# Fitting a nanobody to a HEAT repeat surface

The surface this nanobody covers is a group of helices on a HEAT repeat domain-containing protein from the Pseudomonas aeruginosa group. It presents a tryptophan and several aliphatic side chains, interspersed with glutamates and a few basic residues.

Target sequence: MRSVEKLTQYEPTPDVLSSVRSALSDTDELVRLVSAEALGDWKDLSSESLLDNLLKDPDWLVRGEAAISLEKIGSQKNNRNY

Starting nanobody: QVQLQESGGGLVQPGGSLRLSCAASGLTFGRQYMSWYRQAPGKERELVATTVPGTSVVQYADSVKGRFTISRDNAKNTVSLQMNSLKPEDTAVYYCNLTNYRGFNLNYYWGQGTQVTVSS

Structure prediction before any mutation:
């Protein structure tokens, strides 16, 4: 089991967030995919620009998951105005 | 068991249109990307278009942008590919694909394919 998979199972501390954000640059596309999902699920606003770069990722699944996570983060930003 | 049924292939003249459809059944838990691939004789299978579940985002191969439109009906688990301005180079077997992503697992499911032939 990859260490990033374990980190994504719980609510994140700052150290967990930092590690998962760094994993968005991993050479393994599955690591990038899982990391993008987790940051979206956590609605991590700080990762928005990193996820935006993933929209150009060579792997189409990574691009798809980045898009999903960016919508989750954008929905949180919209809900803050209600 | 995941099952995919494609329809809508056929013979059409250059400049013509076809609409492909694919219905999925037997789905389980997970995030399910539905896509179209194609394979021309002597060439590798290539991604043509895909949907991103839970969003309005779609992706296309450069060779079909502006001519093909992918759409998905989540209630019916059906994906369609509208193919306009068809060219002889679009001739291929078109395959419906479902990619199920759950946790650290990816599962790929394929239809049997439908032939599209663009010829005078």
């Amino acid at each position: 089991m990859r260490s990033v998979e374990k980190l994504t199972q719980y609510e994140p501390t700052p150290d967990v967030l930092s590690s998962v954000r760094s994993a968005l640059s991993d050479t393994d596309e599955l690591v990038r995919l899982v990391s993008a999902e987790a940051l979206g699920d956590w609605k991590d606003l700080s990762s928005e620009s990193l996820l935006d770069n993933l929209l150009k990722d060579p792997d189409w699944l990574v691009r798809g998951e980045a898009a999903i996570s960016l919508e989750k983060i954008g929905s949180q930003k919209n809900n803050r105005n209600y | 068991q995941v099952q995919l049924q494609e329809s809508g292939g056929g013979l059409v003249q250059p400049g013509g249109s076809l609409r492909l459809s694919c219905a999925a059944s037997g789905l389980t838990f997970g995030r399910q990307y539905m896509s179209w691939y194609r394979q021309a004789p002597g060439k590798e299978r290539e991604l043509v278009a895909t949907t991103v579940p839970g969003t309005s985002v779609v992706q296309y191969a450069d060779s079909v942008k502006g001519r093909f439109t992918i759409s998905r009906d989540n209630a019916k688990n059906t994906v369609s590919l509208q193919m306009n301005s068809l060219k002889p180079e679009d001739t291929a077997v078109y395959y419906c694909n479902l990619t199920n992503y759950r946790g650290f697992n990816l599962n790929y499911y394929w239809g049997q394919g439908t032939q599209v032939t663009v010829s005078s």

Numbering is sequential along each chain and follows no antibody scheme. Every structure and binding outcome here is a computer prediction, with nothing measured.

At the start, the binder's CDR1 meets target E37, E65 and their neighbours, CDR2 lies along the stretch from W60 to E71, and CDR3 reaches from L61 toward the N-terminus. Each variant is made from the parent, the best design so far.

## P to I at position 53, Y to R at position 108

Is binding lost with I53 and R108 in the binder?

Result: Yes, predicted binding declines.

Binder P53 rests against target I68, whereas isoleucine finds no lasting contact. Position 108 only grazes target L61 either way. Despite new hydrogen bonds elsewhere, binder R31 loses its salt bridge to target E37, so a shift in the loops may be responsible.

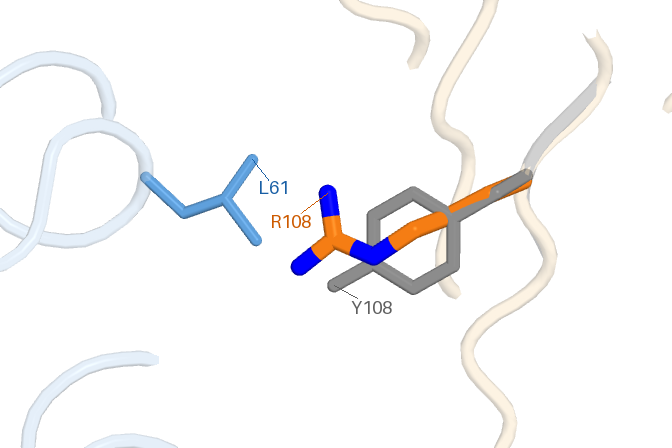
Y to R at position 108 beside target L61, with the old side chain gray, the new one orange and the target blue. The close-ups each come from a single predicted structure, whose polar contacts are dashed; the text counts only contacts that most of the models share.

## R to H at position 31, V to G at position 52

How does the H31/G52 variant stack up against the parent?

Result: Far behind in predicted binding.

In the parent, R31 forms salt bridges with target E37 and E65, and V52 covers target G64 and I68. The variant cannot be placed reliably, plausibly because histidine is mostly neutral and glycine has no side chain to pack.

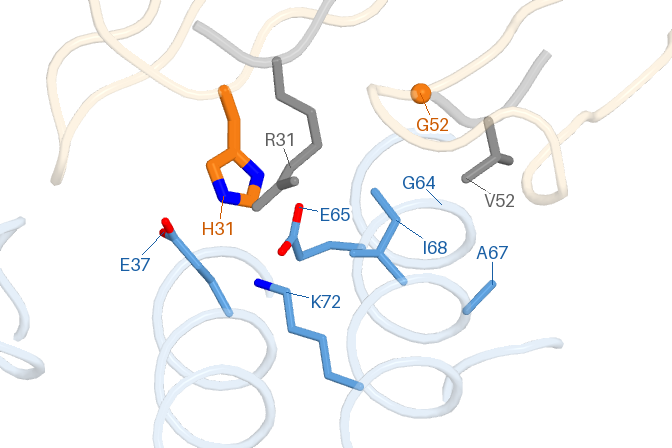
R to H at position 31 and V to G at position 52, near target E37, G64, E65 and I68.

## Y to W at position 33, F to I at position 104

Up, down or flat: where do binder W33 and I104 take binding?

Result: Sharply down in the prediction.

Binder Y33 sits against target W60, L61 and G64 and hydrogen-bonds to E65. Binder F104 spans target R2, V4, E5, L30 and V34. No dependable pose emerges; tryptophan may crowd one site while isoleucine underfills the other.

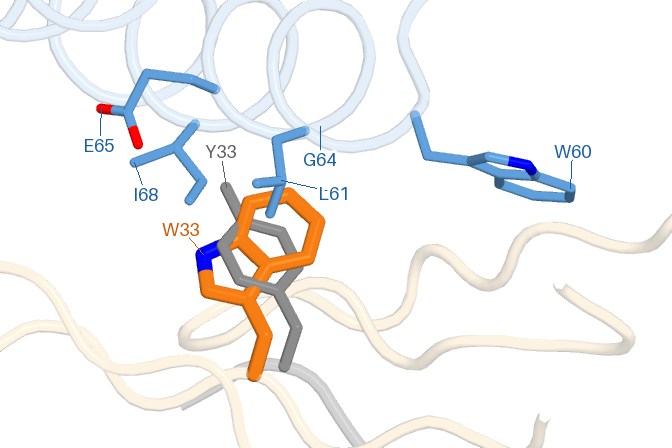
Y to W at position 33, among target W60, L61, G64 and E65.

## Y to E at position 33, F to V at position 104

How do binder E33 and V104 change affinity?

Result: They are predicted to lower it greatly.

The same two rings disappear, and the placement is again uncertain. Glutamate could repel target E65, while valine probably lacks the reach of phenylalanine.

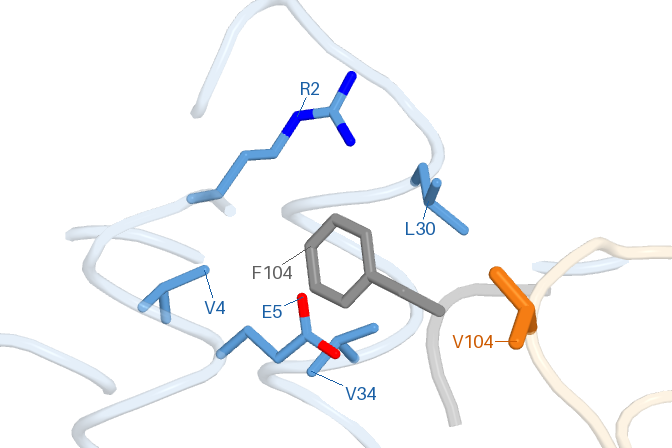
F to V at position 104, laid onto the parent's pose beside target R2, V4, E5, L30 and V34.

## F to M at position 104, L to F at position 106

Do binder M104 and F106 cost binding?

Result: Yes, predicted binding falls steeply.

The parent's F104 and L106 both touch target L30, and L106 also meets target L61. Both swaps stay hydrophobic, yet no convincing complex results, suggesting that shape matters too.

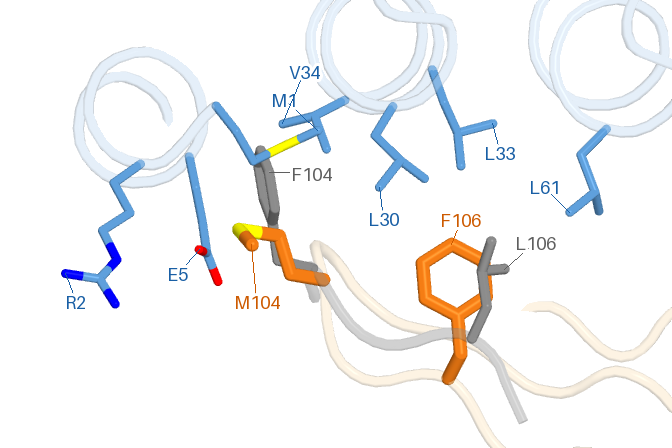
F to M at position 104 and L to F at position 106, near target L30, V34 and L61.

## Y to I at position 33, P to T at position 53

Where does the I33/T53 variant stand against the parent?

Result: Its computed binding is far behind.

Isoleucine lacks the ring and hydroxyl that binder Y33 offers target W60 and E65, while threonine replaces the rigid proline on target I68. Without a trustworthy pose, either could be responsible.

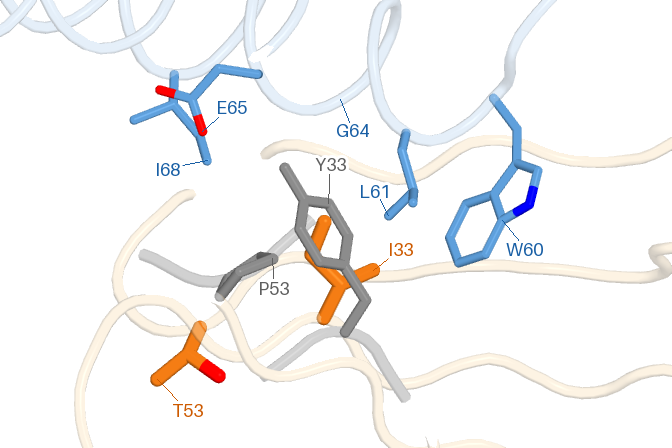
Y to I at position 33 and P to T at position 53, near target W60, E65 and I68.

## V to Q at position 52, T to W at position 99

Is binding up, down or flat with binder Q52 and W99?

Result: Predicted to be far down.

Binder V52 lies on target G64 and I68, and binder T99 on target W60 and L61. Larger side chains may not fit here, which could explain why the variant finds no clear placement.

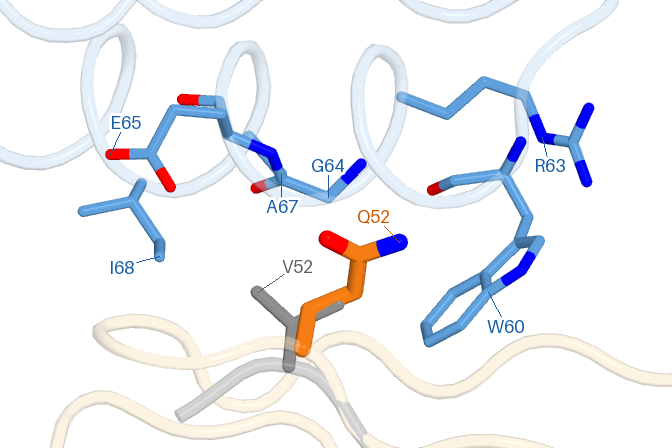
V to Q at position 52, overlaid on the parent's pose near target G64 and I68.

## F to D at position 29, R to K at position 31

What do binder D29 and K31 do to affinity?

Result: They are predicted to raise it, and this variant becomes the parent.

Lysine keeps arginine's salt bridges to target E37 and E65, its packing on E65 and I68, and its proximity to the like-charged K72. Binder position 29 has no stable contact before or after. The contacts do not explain the gain.

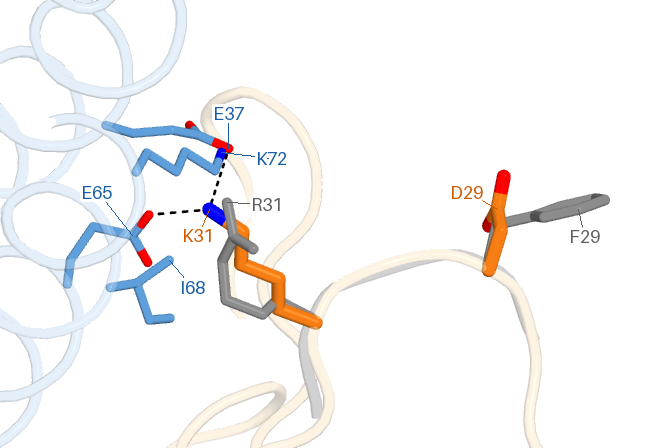
F to D at position 29 and R to K at position 31, with target E37, E65, I68 and K72.

## Q to H at position 59, L to I at position 106

Is binding lost with binder H59 and I106?

Result: Yes, modelled binding drops heavily.

The parent's Q59 hydrogen-bonds to target R63 and the backbone of W60, while its L106 touches target L61. Histidine may miss those bonds, although the variant's pose is too uncertain to tell.

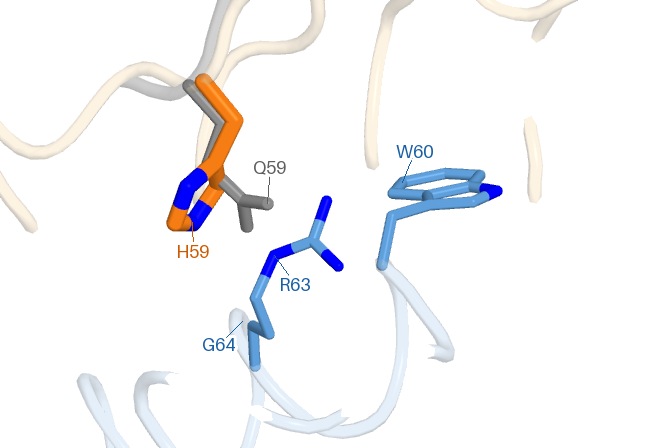
Q to H at position 59, beside target W60, R63 and G64.

## Q to N at position 32, L to I at position 106

How does the N32/I106 variant compare with the parent?

Result: Ahead in predicted binding, so both swaps carry forward.

Binder I106 keeps target L61 and adds L33, although binder F104 leaves target L30. Position 32 makes no consistent contact either way. Isoleucine's branching may help, and its acceptance here points to H59 as the previous variant's problem.

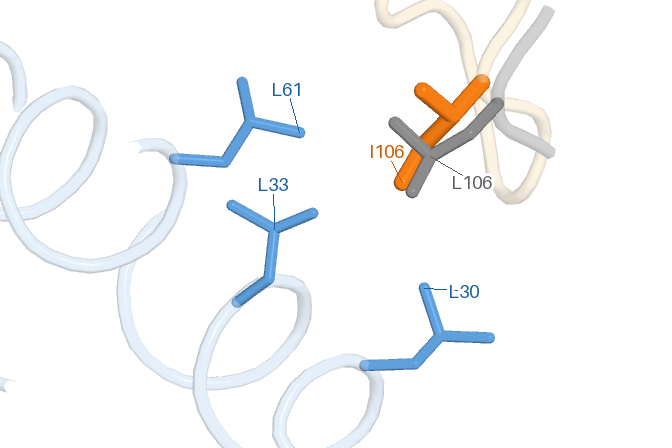
L to I at position 106, near target L30, L33 and L61.

## Y to R at position 101, I to L at position 106

Up, down or flat for binder R101 and L106?

Result: Predicted binding is down.

Arginine trades tyrosine's hydrogen bond to target E37 for salt bridges to E37 and E65, and leucine touches target L30 in place of L33. Meanwhile, binder Y33 loses target G64 and the E65 backbone, and binder P53 loses target I68. Those losses may outweigh the new charge pairs.

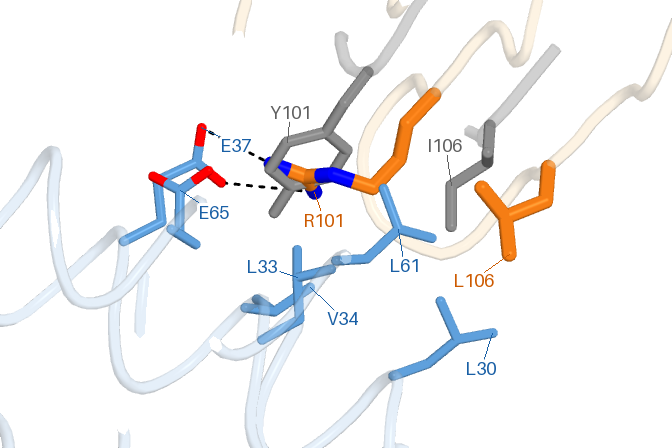
Y to R at position 101 and I to L at position 106, near target L30, L33, E37 and E65.

## T to A at position 55, Y to F at position 101

How does affinity respond to binder A55 and F101?

Result: It is expected to fall a long way.

Alanine keeps target I68 but no longer reaches E71. Phenylalanine still covers target L33, E37 and E65, without the hydrogen bond to E37. Binder T99 also slips off target W60, so several changes may share the cost.

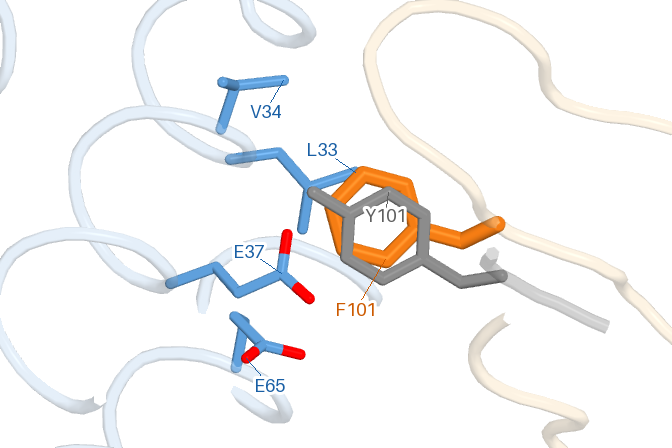
Y to F at position 101, beside target L33, E37 and E65.

## K to R at position 31, T to I at position 99

Does binding suffer with binder R31 and I99?

Result: Yes, severely in the prediction.

No reliable pose is found. Arginine already pairs with target E37 and E65 in the starting design, so suspicion falls on isoleucine, which is bulkier than the threonine against target W60 and L61.

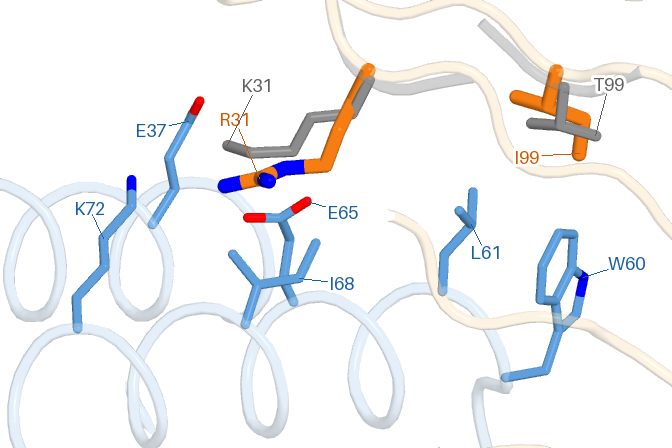
K to R at position 31 and T to I at position 99, laid onto the parent's pose near target E37, W60, L61 and E65.

## T to V at position 55, Y to T at position 101

How does the V55/T101 variant stack up against the parent?

Result: Ahead in computed binding, making it the new parent.

Valine keeps threonine's contacts with target I68 and E71. Binder T101 touches target L61, giving up tyrosine's contacts with L33, E37 and E65. Binder Y33 loses its bond to the target E65 side chain, but binder F104 gains target L30 and V31, and binder I106 moves from target L33 to L30. A smaller residue at 101 may let CDR3 settle better, though neither swap is tested alone.

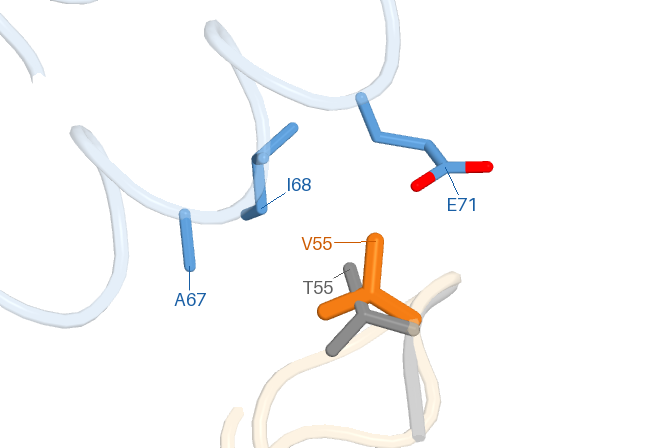
T to V at position 55, beside target A67, I68 and E71.

## V to S at position 52, T to F at position 101

Do binder S52 and F101 send binding up, down or leave it flat?

Result: Far down, as modelled.

Phenylalanine adds target L33, E37 and E65, but serine loses target G64, and binder K31, P53 and V55 all leave target I68. The added contacts apparently cannot compensate for looser packing along that helix.

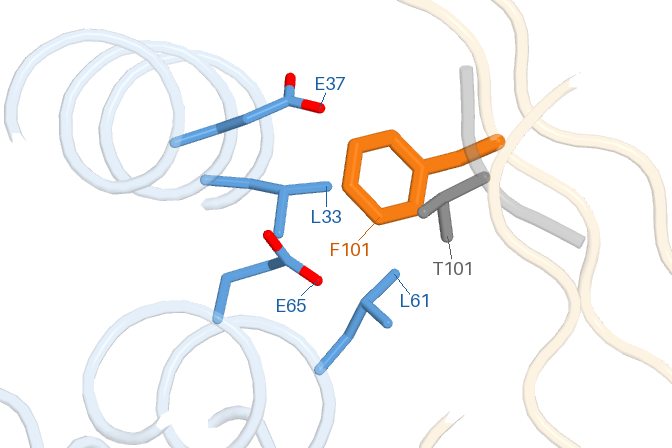
T to F at position 101, among target L33, E37, L61 and E65.

## T to S at position 50, G to R at position 103

How do binder S50 and R103 change affinity?

Result: They are predicted to lower it.

Serine still meets target W60. Arginine, like glycine, only brushes target L33, V34 and E37, now skimming T8 too. These contacts leave the decline unexplained.

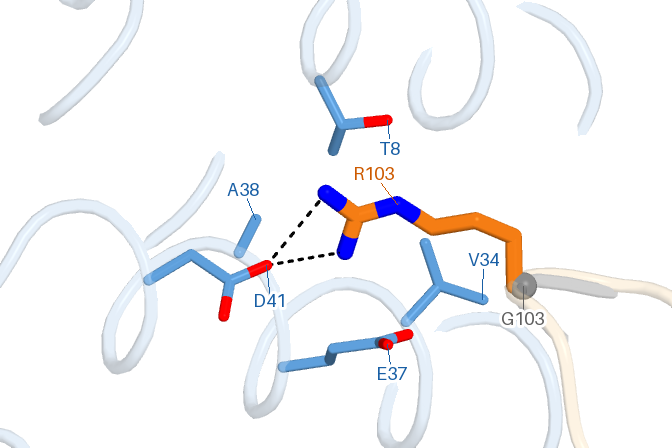
G to R at position 103, near target T8, V34, E37 and D41.

## P to V at position 53, I to L at position 106

Is binding lost with binder V53 and L106?

Result: Yes, the predicted loss is large.

Valine gives up proline's contact with target I68. Leucine keeps target L30 but loses L61, as does binder T101, and binder V52 leaves target G64. Packing seems to loosen in both loops.

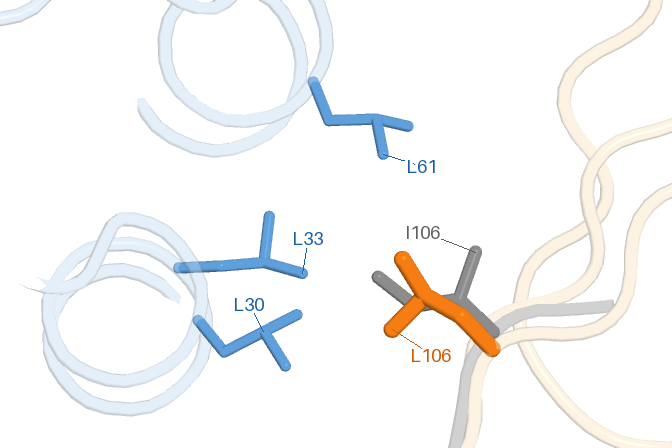
I to L at position 106, with target L30, L33 and L61.

## S to F at position 35, F to M at position 104

Where does the F35/M104 variant stand against the parent?

Result: Far behind in expected binding.

Binder S35 only grazes target W60, where a ring might collide. Methionine may cover less of the target patch under binder F104, including V4, L30, V31 and V34. The pose is too uncertain to confirm either idea.

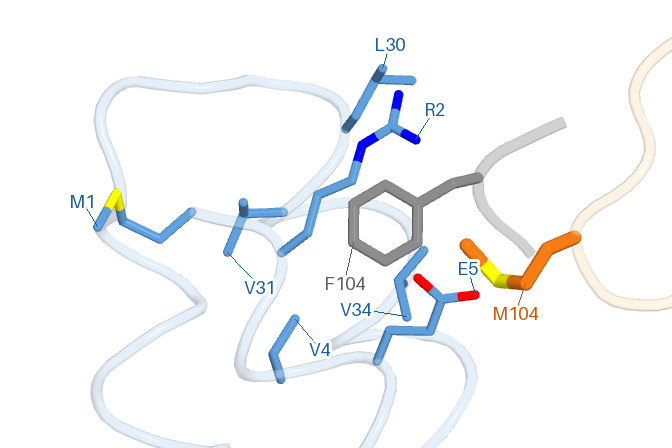
F to M at position 104, overlaid on the parent's pose near target V4, L30, V31 and V34.

## What this target wants

The best design is predicted to bind far better than the start, with a confidently modelled interface. It carries F to D at position 29, R to K at 31, Q to N at 32, T to V at 55, Y to T at 101 and L to I at 106.

Final sequence: QVQLQESGGGLVQPGGSLRLSCAASGLTDGKNYMSWYRQAPGKERELVATTVPGVSVVQYADSVKGRFTISRDNAKNTVSLQMNSLKPEDTAVYYCNLTNTRGFNINYYWGQGTQVTVSS

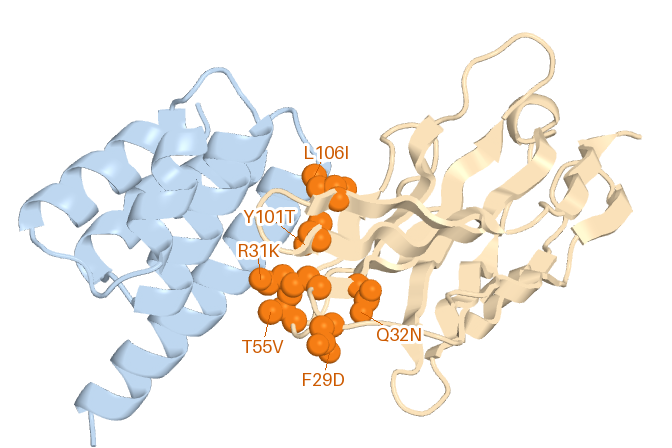
The final complex, with the target pale blue, the binder pale orange and side chains that differ from the start as orange spheres.

The predictions favor two aromatic anchors on the binder: Y33 against target W60, L61 and G64, and F104 on the patch around target V4 and V34. They also favor a positive charge at binder position 31 facing target E37 and E65, and binder Q59 for hydrogen bonds to target W60 and R63.

Around these, the preferred binder side chains are compact: V52, P53 and V55 on target I68, T50 and T99 on target W60, and T101 and I106 on target L61.

Because the swaps come in pairs, each single-position lesson is an inference. With that caution, the predictions argue against replacing either anchor or P53, enlarging positions 35 or 99, changing the size of V52, and gaining polar contacts at the expense of packing on target G64 and I68.